# Side-chain swaps in a nanobody against a DUF167 protein

The target was a DUF167 domain-containing protein from *Anaerolinea thermolimosa*.

Target sequence: MKMRKNKASRFHDGQAGAAITVSVTQNASRNEIHAVQENGLIEVRLTEKNPGRVNEALLAFLGGILGGAAHPLEIVAGIQSSEKLVTILGLSAEQVQEKILAQIPHQ

Starting nanobody, numbered sequentially rather than by an antibody scheme: QVQLQESGGGLVQAGGSLRLSCAASGSISSDDPMTWYRQAPGKQREWVATMFSRGRLIYASSVEGRFTLSRDNAKNTVYLQMNSLKPEDTAVYYCNLQQGFRNYWGQGTQVTVSS

In silico complex, binder last:
């Protein structure tokens, strides 16, 4: 999300990006995308047990799915909540949807 | 398609109040998350507040206790009531609607808080 130069008030600054809403369950048996609800809420399960480290684990997990450093991710809302808003630079909403749904074997 | 229109910005003295509106056209649901962001000149965009599905409200620490989100479903409009405004709240305020994986943005409304 931090795409700012010295100009432009535009939030995406000429670069395509997307926002997704995730619901995180920690202390799970494996890291996974469990489901995507009809409203687009992505149910993520993480093995991380420490609440203070869950955000880092979430970003690492989603980063592996969404293309790593090429597409910076940021949790912009819900830092201390299971439901979080995450932004992804450089991918369209359709590209994000495709990558997320590919993690669910029988979608 | 959804189009968003922000309104309610203006010039106000420190300590004053403004109410921003984000009116949506098209088919939306009360379960679609709506978010306010702001961007001051020369600064990076900052998250302000989000209304998540089922109406859960989350605020940035810099505005918590001063700003309040609400929704009027009959008008397809989300409001940001901004009280006790400070000069550092000066920015263009943008609303965002997330519908599934799609994101819709308004064009922004200017808020200027004079000291």
């Amino acid at each position: 999300m931090k795409m700012r130069k010295n100009k432009a008030s535009r939030f995406h600054d000429g670069q395509a990006g997307a926002a997704i809403t995730v619901s995180v369950t920690q202390n799970a048996s494996r890291n996974e995308i469990h489901a995507v609800q009809e409203n687009g809420l992505i149910e993520v399960r993480l093995t991380e047990k420490n609440p203070g480290r869950v955000n880092e684990a979430l970003l690492a997990f989603l980063g592996g799915i969404l293309g790593g450093a090429a597409h910076p991710l940021e949790i912009v809302a819900g830092i201390q909540s299971s439901e979080k808003l995450v932004t992804i630079l450089g991918l369209s909403a359709e590209q994000v949807q495709e990558k997320i749904l590919a993690q669910i074997p029988h979608q | 398609q959804v189009q968003l229109q922000e309104s309610g910005g203006g010039l106000v003295q420190a300590g004053g109040s403004l109410r921003l509106s984000c009116a949506a056209s098209g088919s939306i649901s009360s379960d679609d998350p709506m978010t306010w962001y702001r961007q001051a000149p020369g600064k990076q965009r900052e998250w302000v507040a989000t209304m998540f599905s089922r109406g859960r409200l989350i605020y940035a620490s810099s505005v918590e206790g001063r700003f309040t989100l609400s929704r009027d479903n009959a008008k397809n409009t989300v409001y940001l009531q901004m009280n006790s405004l400070k000069p550092e709240d000066t920015a263009v305020y943008y609303c965002n609607l997330q519908q599934g994986f799609r994101n819709y943005w308004g064009q922004g409304t200017q808020v200027t808080v004079s000291s």

All structures, and all gains, losses and ties in binding, were computed rather than measured.

## Mutant 1: S53P

S53 lay in CDR2 of the starting nanobody, which had no reliable docked position. In the S53P mutant, predicted recognition of the target was about equal to that of the start. The proline only grazed target N39, L41 and E83, and the start remained the working design.

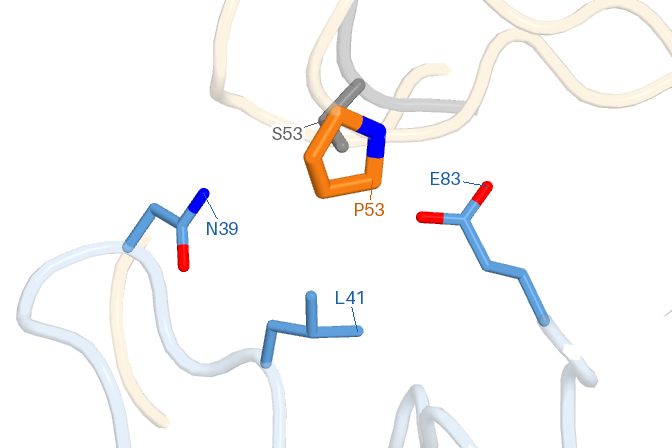
S53P near target N39, L41 and E83, with the old side chain gray, the new one orange and target residues blue. The close-ups each come from a single predicted structure, whose polar contacts are dashed; the text goes by what most predictions agree on, which may be fewer bonds.

## Mutant 2: D31W/F101W

D31 in CDR1 and F101 in CDR3 had no assignable contacts. The double mutant was predicted to bind more loosely and was discarded. It too lacked a dependable pose, so neither tryptophan could be singled out.

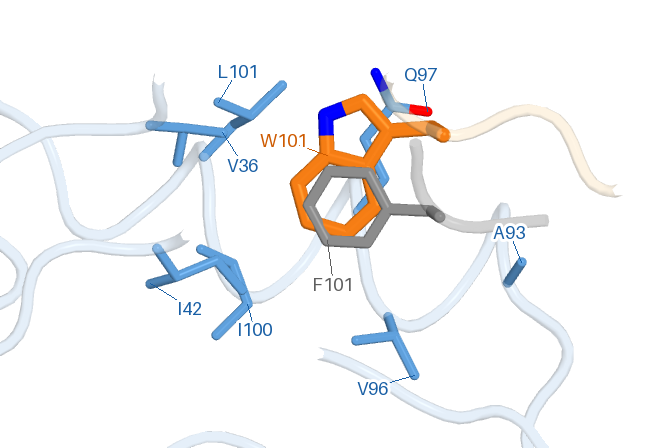
F101W with target V36, I42, V96, Q97 and I100.

## Mutant 3: R102W

R102 in CDR3 likewise had no established partner. When introduced, R102W had little effect on predicted binding. The docking stayed uncertain, and the swap was not kept.

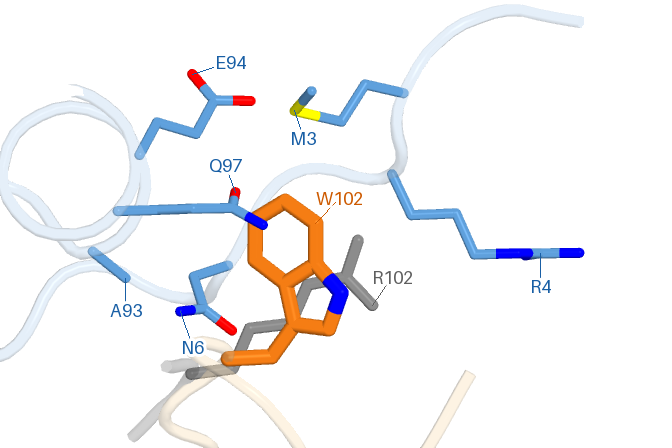
R102W with target A93, E94 and Q97.

## Mutant 4: I58D

I58 in CDR2 had no defined contacts either. In the I58D mutant, predicted recognition was greatly improved, and this became the working design. D58 hydrogen-bonded to the backbone of target G78. A carboxylate can accept a bond from a loop's amide, as isoleucine cannot, and this probably helped settle the pose.

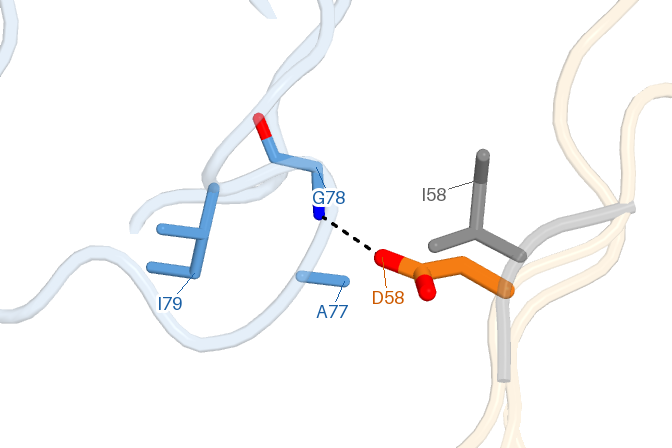
I58D with target A77, G78 and I79.

## Mutant 5: F101V

Binder F101 now nestled among target I20, V36, I42, V96, Q97 and I100. F101V was predicted to bind more loosely than the working design and was dropped. Valine reached only I42, Q97 and I100, and the backbone hydrogen bond from binder G100 to target N39 disappeared. Valine was apparently too small for this largely hydrophobic pocket.

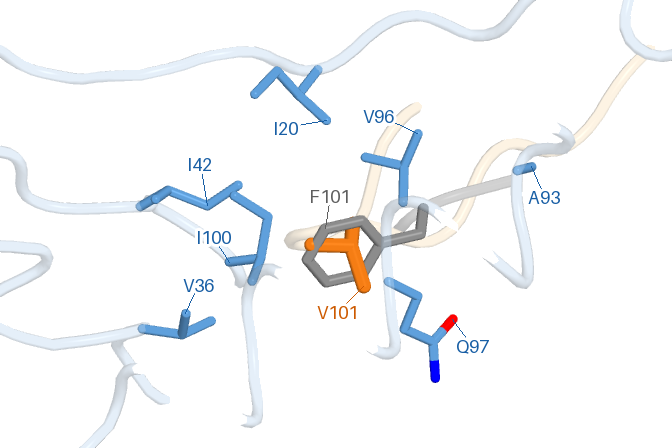
F101V with target I20, V36, I42, V96, Q97 and I100.

## Mutant 6: D31A

Binder D31 only brushed target N39. D31A left predicted binding essentially unchanged and was not retained. Alanine made the same light contact, suggesting that the carboxylate added little. Binder R56 lost its hydrogen bond to the target E83 backbone at no evident cost.

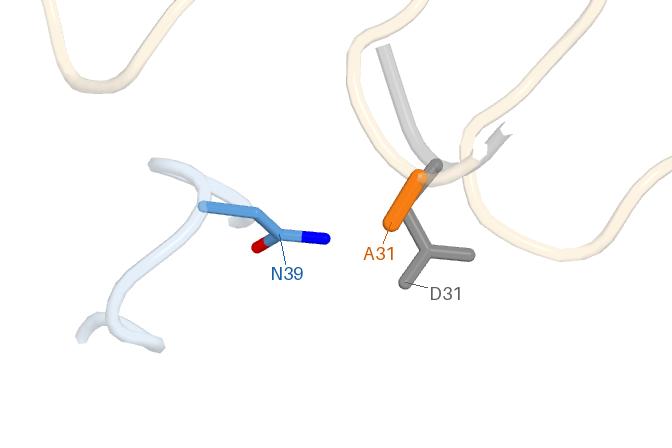
D31A beside target N39.

## Mutant 7: F52Y

F52 in CDR2 rested against target T21, A77, E83, K84 and L85. In the F52Y mutant, predicted recognition was far poorer, and the swap was rejected. No reliable pose remained. Since tyrosine adds only a hydroxyl, the site probably fitted phenylalanine closely.

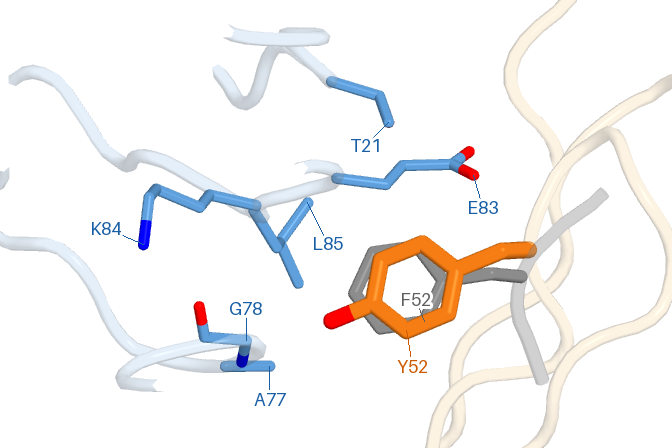
F52Y with target T21, A77, E83, K84 and L85.

## Mutant 8: T35I/D58T

T35 in CDR1 grazed target L85, while binder D58 bonded to the target G78 backbone. The pair was predicted to bind much more loosely and was discarded. I35 packed against L85, but T58 merely skimmed target A77. The missing hydrogen bond was a plausible cause, although the swaps were not separated.

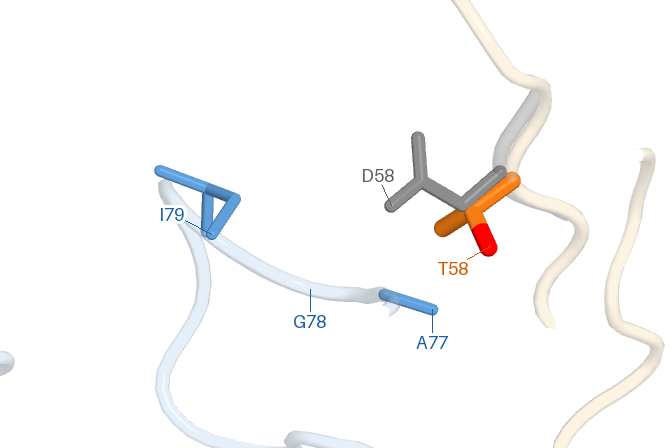
D58T with target A77, G78 and I79.

## Mutant 9: G100Y

G100 in CDR3 made a backbone-to-backbone hydrogen bond with target N39. When introduced, G100Y greatly improved predicted binding, making I58D/G100Y the working design. Tyrosine kept that bond and lay against target V36, G40 and Q97, probably covering surface that glycine had left bare.

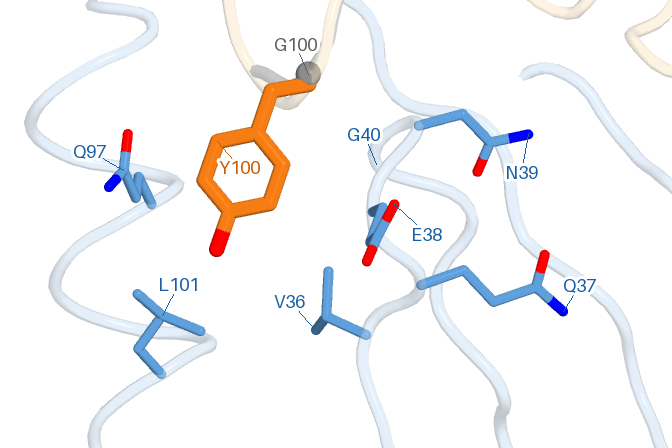
G100Y with target V36, N39, G40 and Q97.

## Mutant 10: Y100N

Binder Y100 combined that packing with the backbone bond to target N39. In the Y100N mutant, predicted recognition was poorer, so tyrosine stayed. Asparagine preserved the bond but not the packing, and framework W105 lost contact with target F11. As with glycine, the backbone bond apparently could not make up for the missing ring.

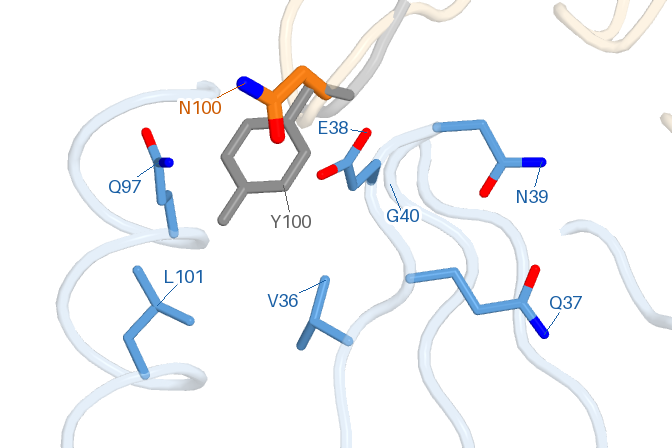
Y100N with target V36, N39, G40 and Q97.

## Mutant 11: D31S/D58P

Binder D31 brushed target N39, while D58 lay against target A77 and bonded to the G78 backbone. The double mutant was predicted to bind more loosely and was set aside. S31 still brushed N39, but P58 only grazed A77 and G78, and binder R56 lost its bonds to target S81 and E83. Because D31A had been tolerated, proline, whose side chain cannot hydrogen-bond, was the likelier cause.

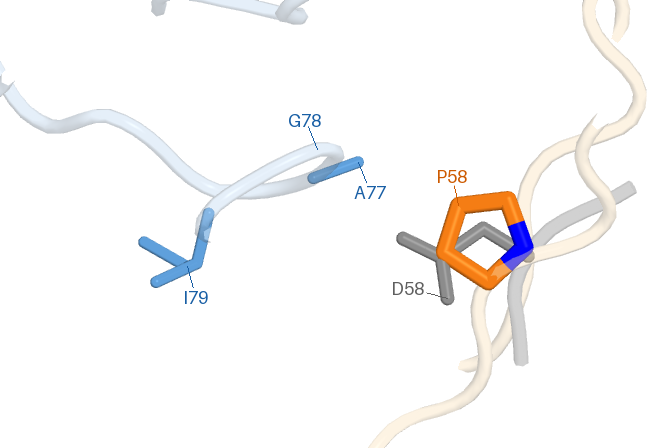
D58P with target A77, G78 and I79.

## Mutant 12: Q98M

Q98 in CDR3 contacted target A19 and I20 and hydrogen-bonded to the A19 backbone. Q98M had no clear effect on predicted binding and was not adopted. Methionine gave up the bond but extended the packing to target T21 and L85, perhaps an even trade.

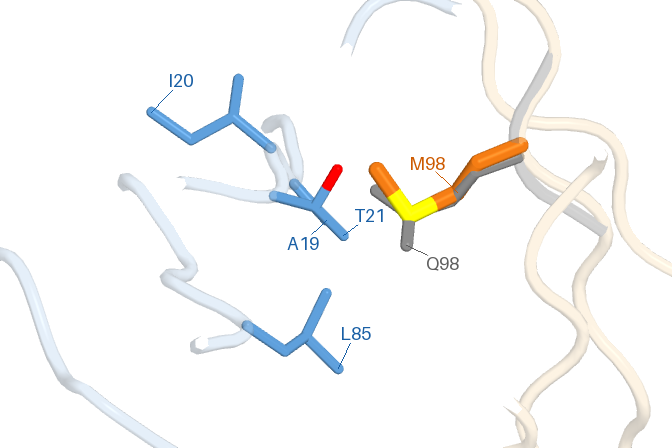
Q98M with target A19, I20, T21 and L85.

## Mutant 13: F52N

Binder F52 still occupied the patch formed by target T21, A77, E83, K84 and L85. In the F52N mutant, predicted recognition was much poorer, and phenylalanine stayed. Asparagine packed only against E83, to which the binder S53 backbone gained a bond while R56 lost one. The small polar side chain probably left most of the patch unfilled.

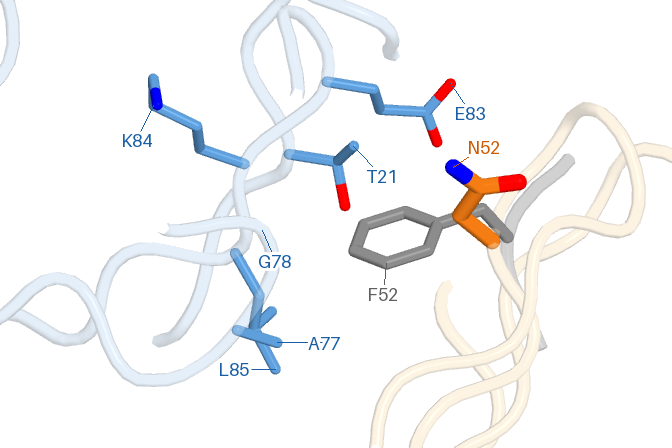
F52N with target T21, A77, E83, K84 and L85.

## Mutant 14: F52W

The next swap replaced the same ring, which spanned target T21, A77 and E83 to L85. F52W was predicted to bind far more loosely and was rejected. Tryptophan touched all the same residues, but the hydrogen bonds from binder S53 to target E83 and from D58 to target G78 vanished. Its bulk may have pushed CDR2 out of place.

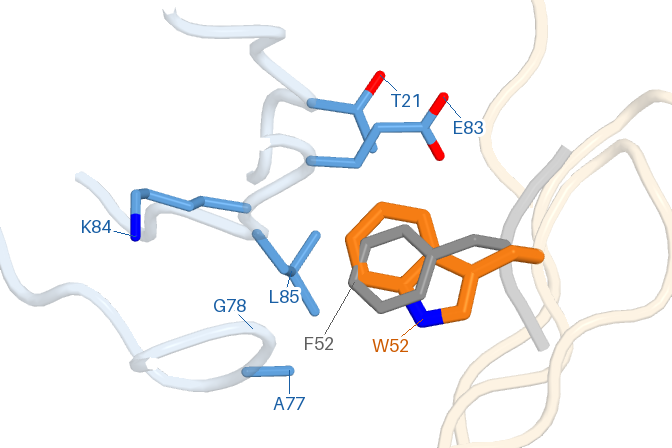
F52W with target T21, A77, G78, E83, K84 and L85.

## Mutant 15: R56S

R56 in CDR2 hydrogen-bonded to target S81 and the E83 backbone. When introduced, R56S left predicted binding about the same, and the working design stood. Serine made no lasting contact, so the arginine's bonds seemed dispensable, perhaps because water competes well for a flexible polar side chain.

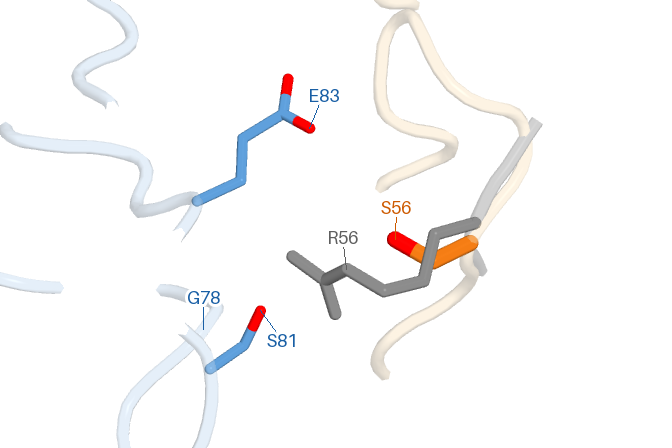
R56S with target G78, S81 and E83.

## Mutant 16: F101K/N103D

In CDR3, F101 filled the pocket around target I42 and V96, and N103 bonded to the target A19 backbone. In the double mutant, predicted recognition was far poorer, and both swaps were dropped. The pose became unreliable. Burying lysine among hydrophobic residues would be costly, but N103D may also have contributed.

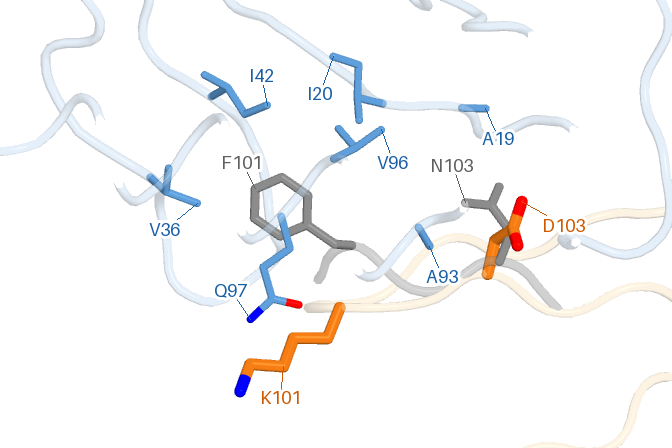
F101K/N103D laid onto the earlier design's pose, with target A19, I20, V36, I42 and V96.

## Mutant 17: F52E

Binder F52 again started in contact with target T21, A77, E83, K84 and L85. F52E was predicted to bind much more loosely and was discarded. No credible pose was found. Glutamate presumably could not replace the ring's nonpolar packing, and target E83 may have repelled it.

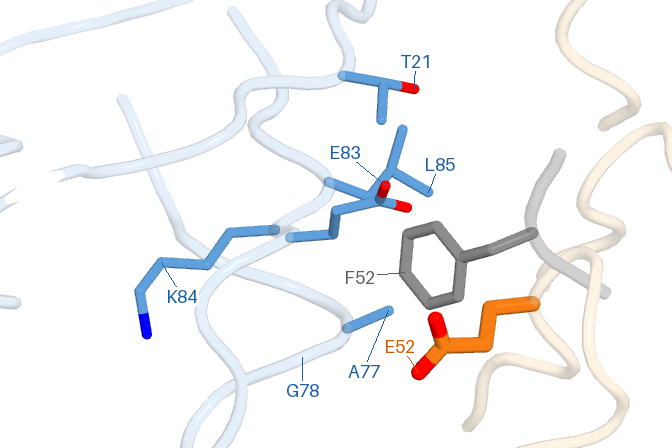
F52E with target T21, A77, E83, K84 and L85.

## Mutant 18: D32N/Q99V

D32 in CDR1 had no consistent contact, and Q99 in CDR3 grazed target N39. Together, the swaps improved predicted binding and entered the working design. N32 and V99 each only brushed N39, but the binder D31 backbone gained a hydrogen bond to it, and R56 packed against target S81. The benefit may have been indirect and could not be assigned to either swap.

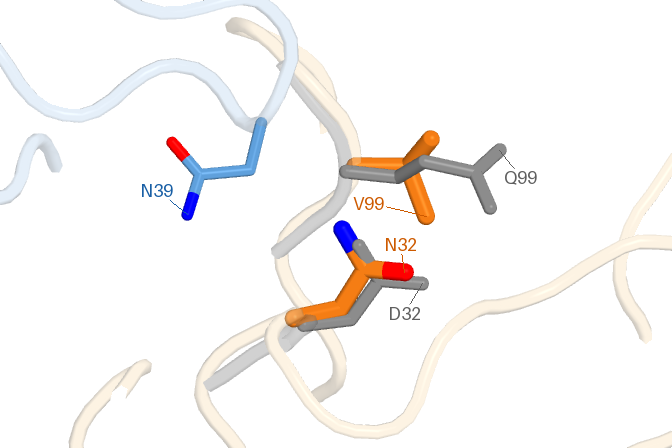
D32N/Q99V beside target N39.

## What the target wants from a binder

The best design, D32N/I58D/Q99V/G100Y, had a confidently modelled interface and was predicted to bind far better than the start.

Final sequence: QVQLQESGGGLVQAGGSLRLSCAASGSISSDNPMTWYRQAPGKQREWVATMFSRGRLDYASSVEGRFTLSRDNAKNTVYLQMNSLKPEDTAVYYCNLQVYFRNYWGQGTQVTVSS

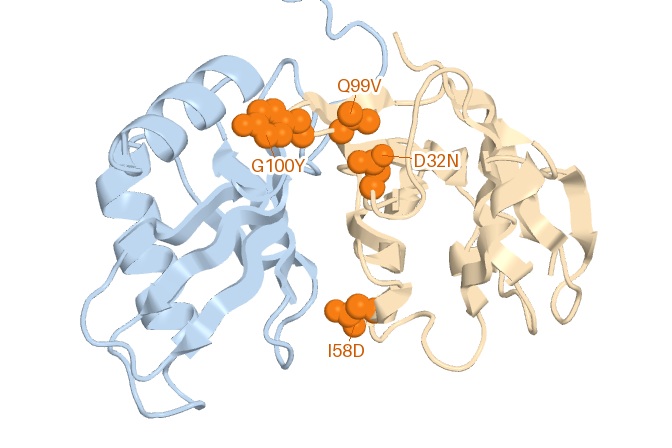
The final complex, with the target pale blue, the binder pale orange and side chains that differ from the start as orange spheres.

In CDR2, the predictions favored phenylalanine at position 52, against target T21, A77 and E83 to L85, and aspartate at 58, bonding to the target G78 backbone. In CDR3, they favored tyrosine at 100, covering target V36, G40 and Q97 while its backbone bonded to N39, and phenylalanine at 101, filling the pocket of target I20, V36, I42, V96, Q97 and I100. N32 and V99 were favored as a pair.

Binder positions 31, 56 and 98 tolerated the single swaps tried. Framework R45, W47 and W105 also met the target but were never varied.

The predictions argued against replacing binder F52, whether with a larger ring or a polar or charged side chain, and against shrinking Y100 or F101. Removing D58 and placing a charge at 101 also looked unfavorable, though that evidence came from double mutants. Fit appeared to matter more than a longer list of contacts.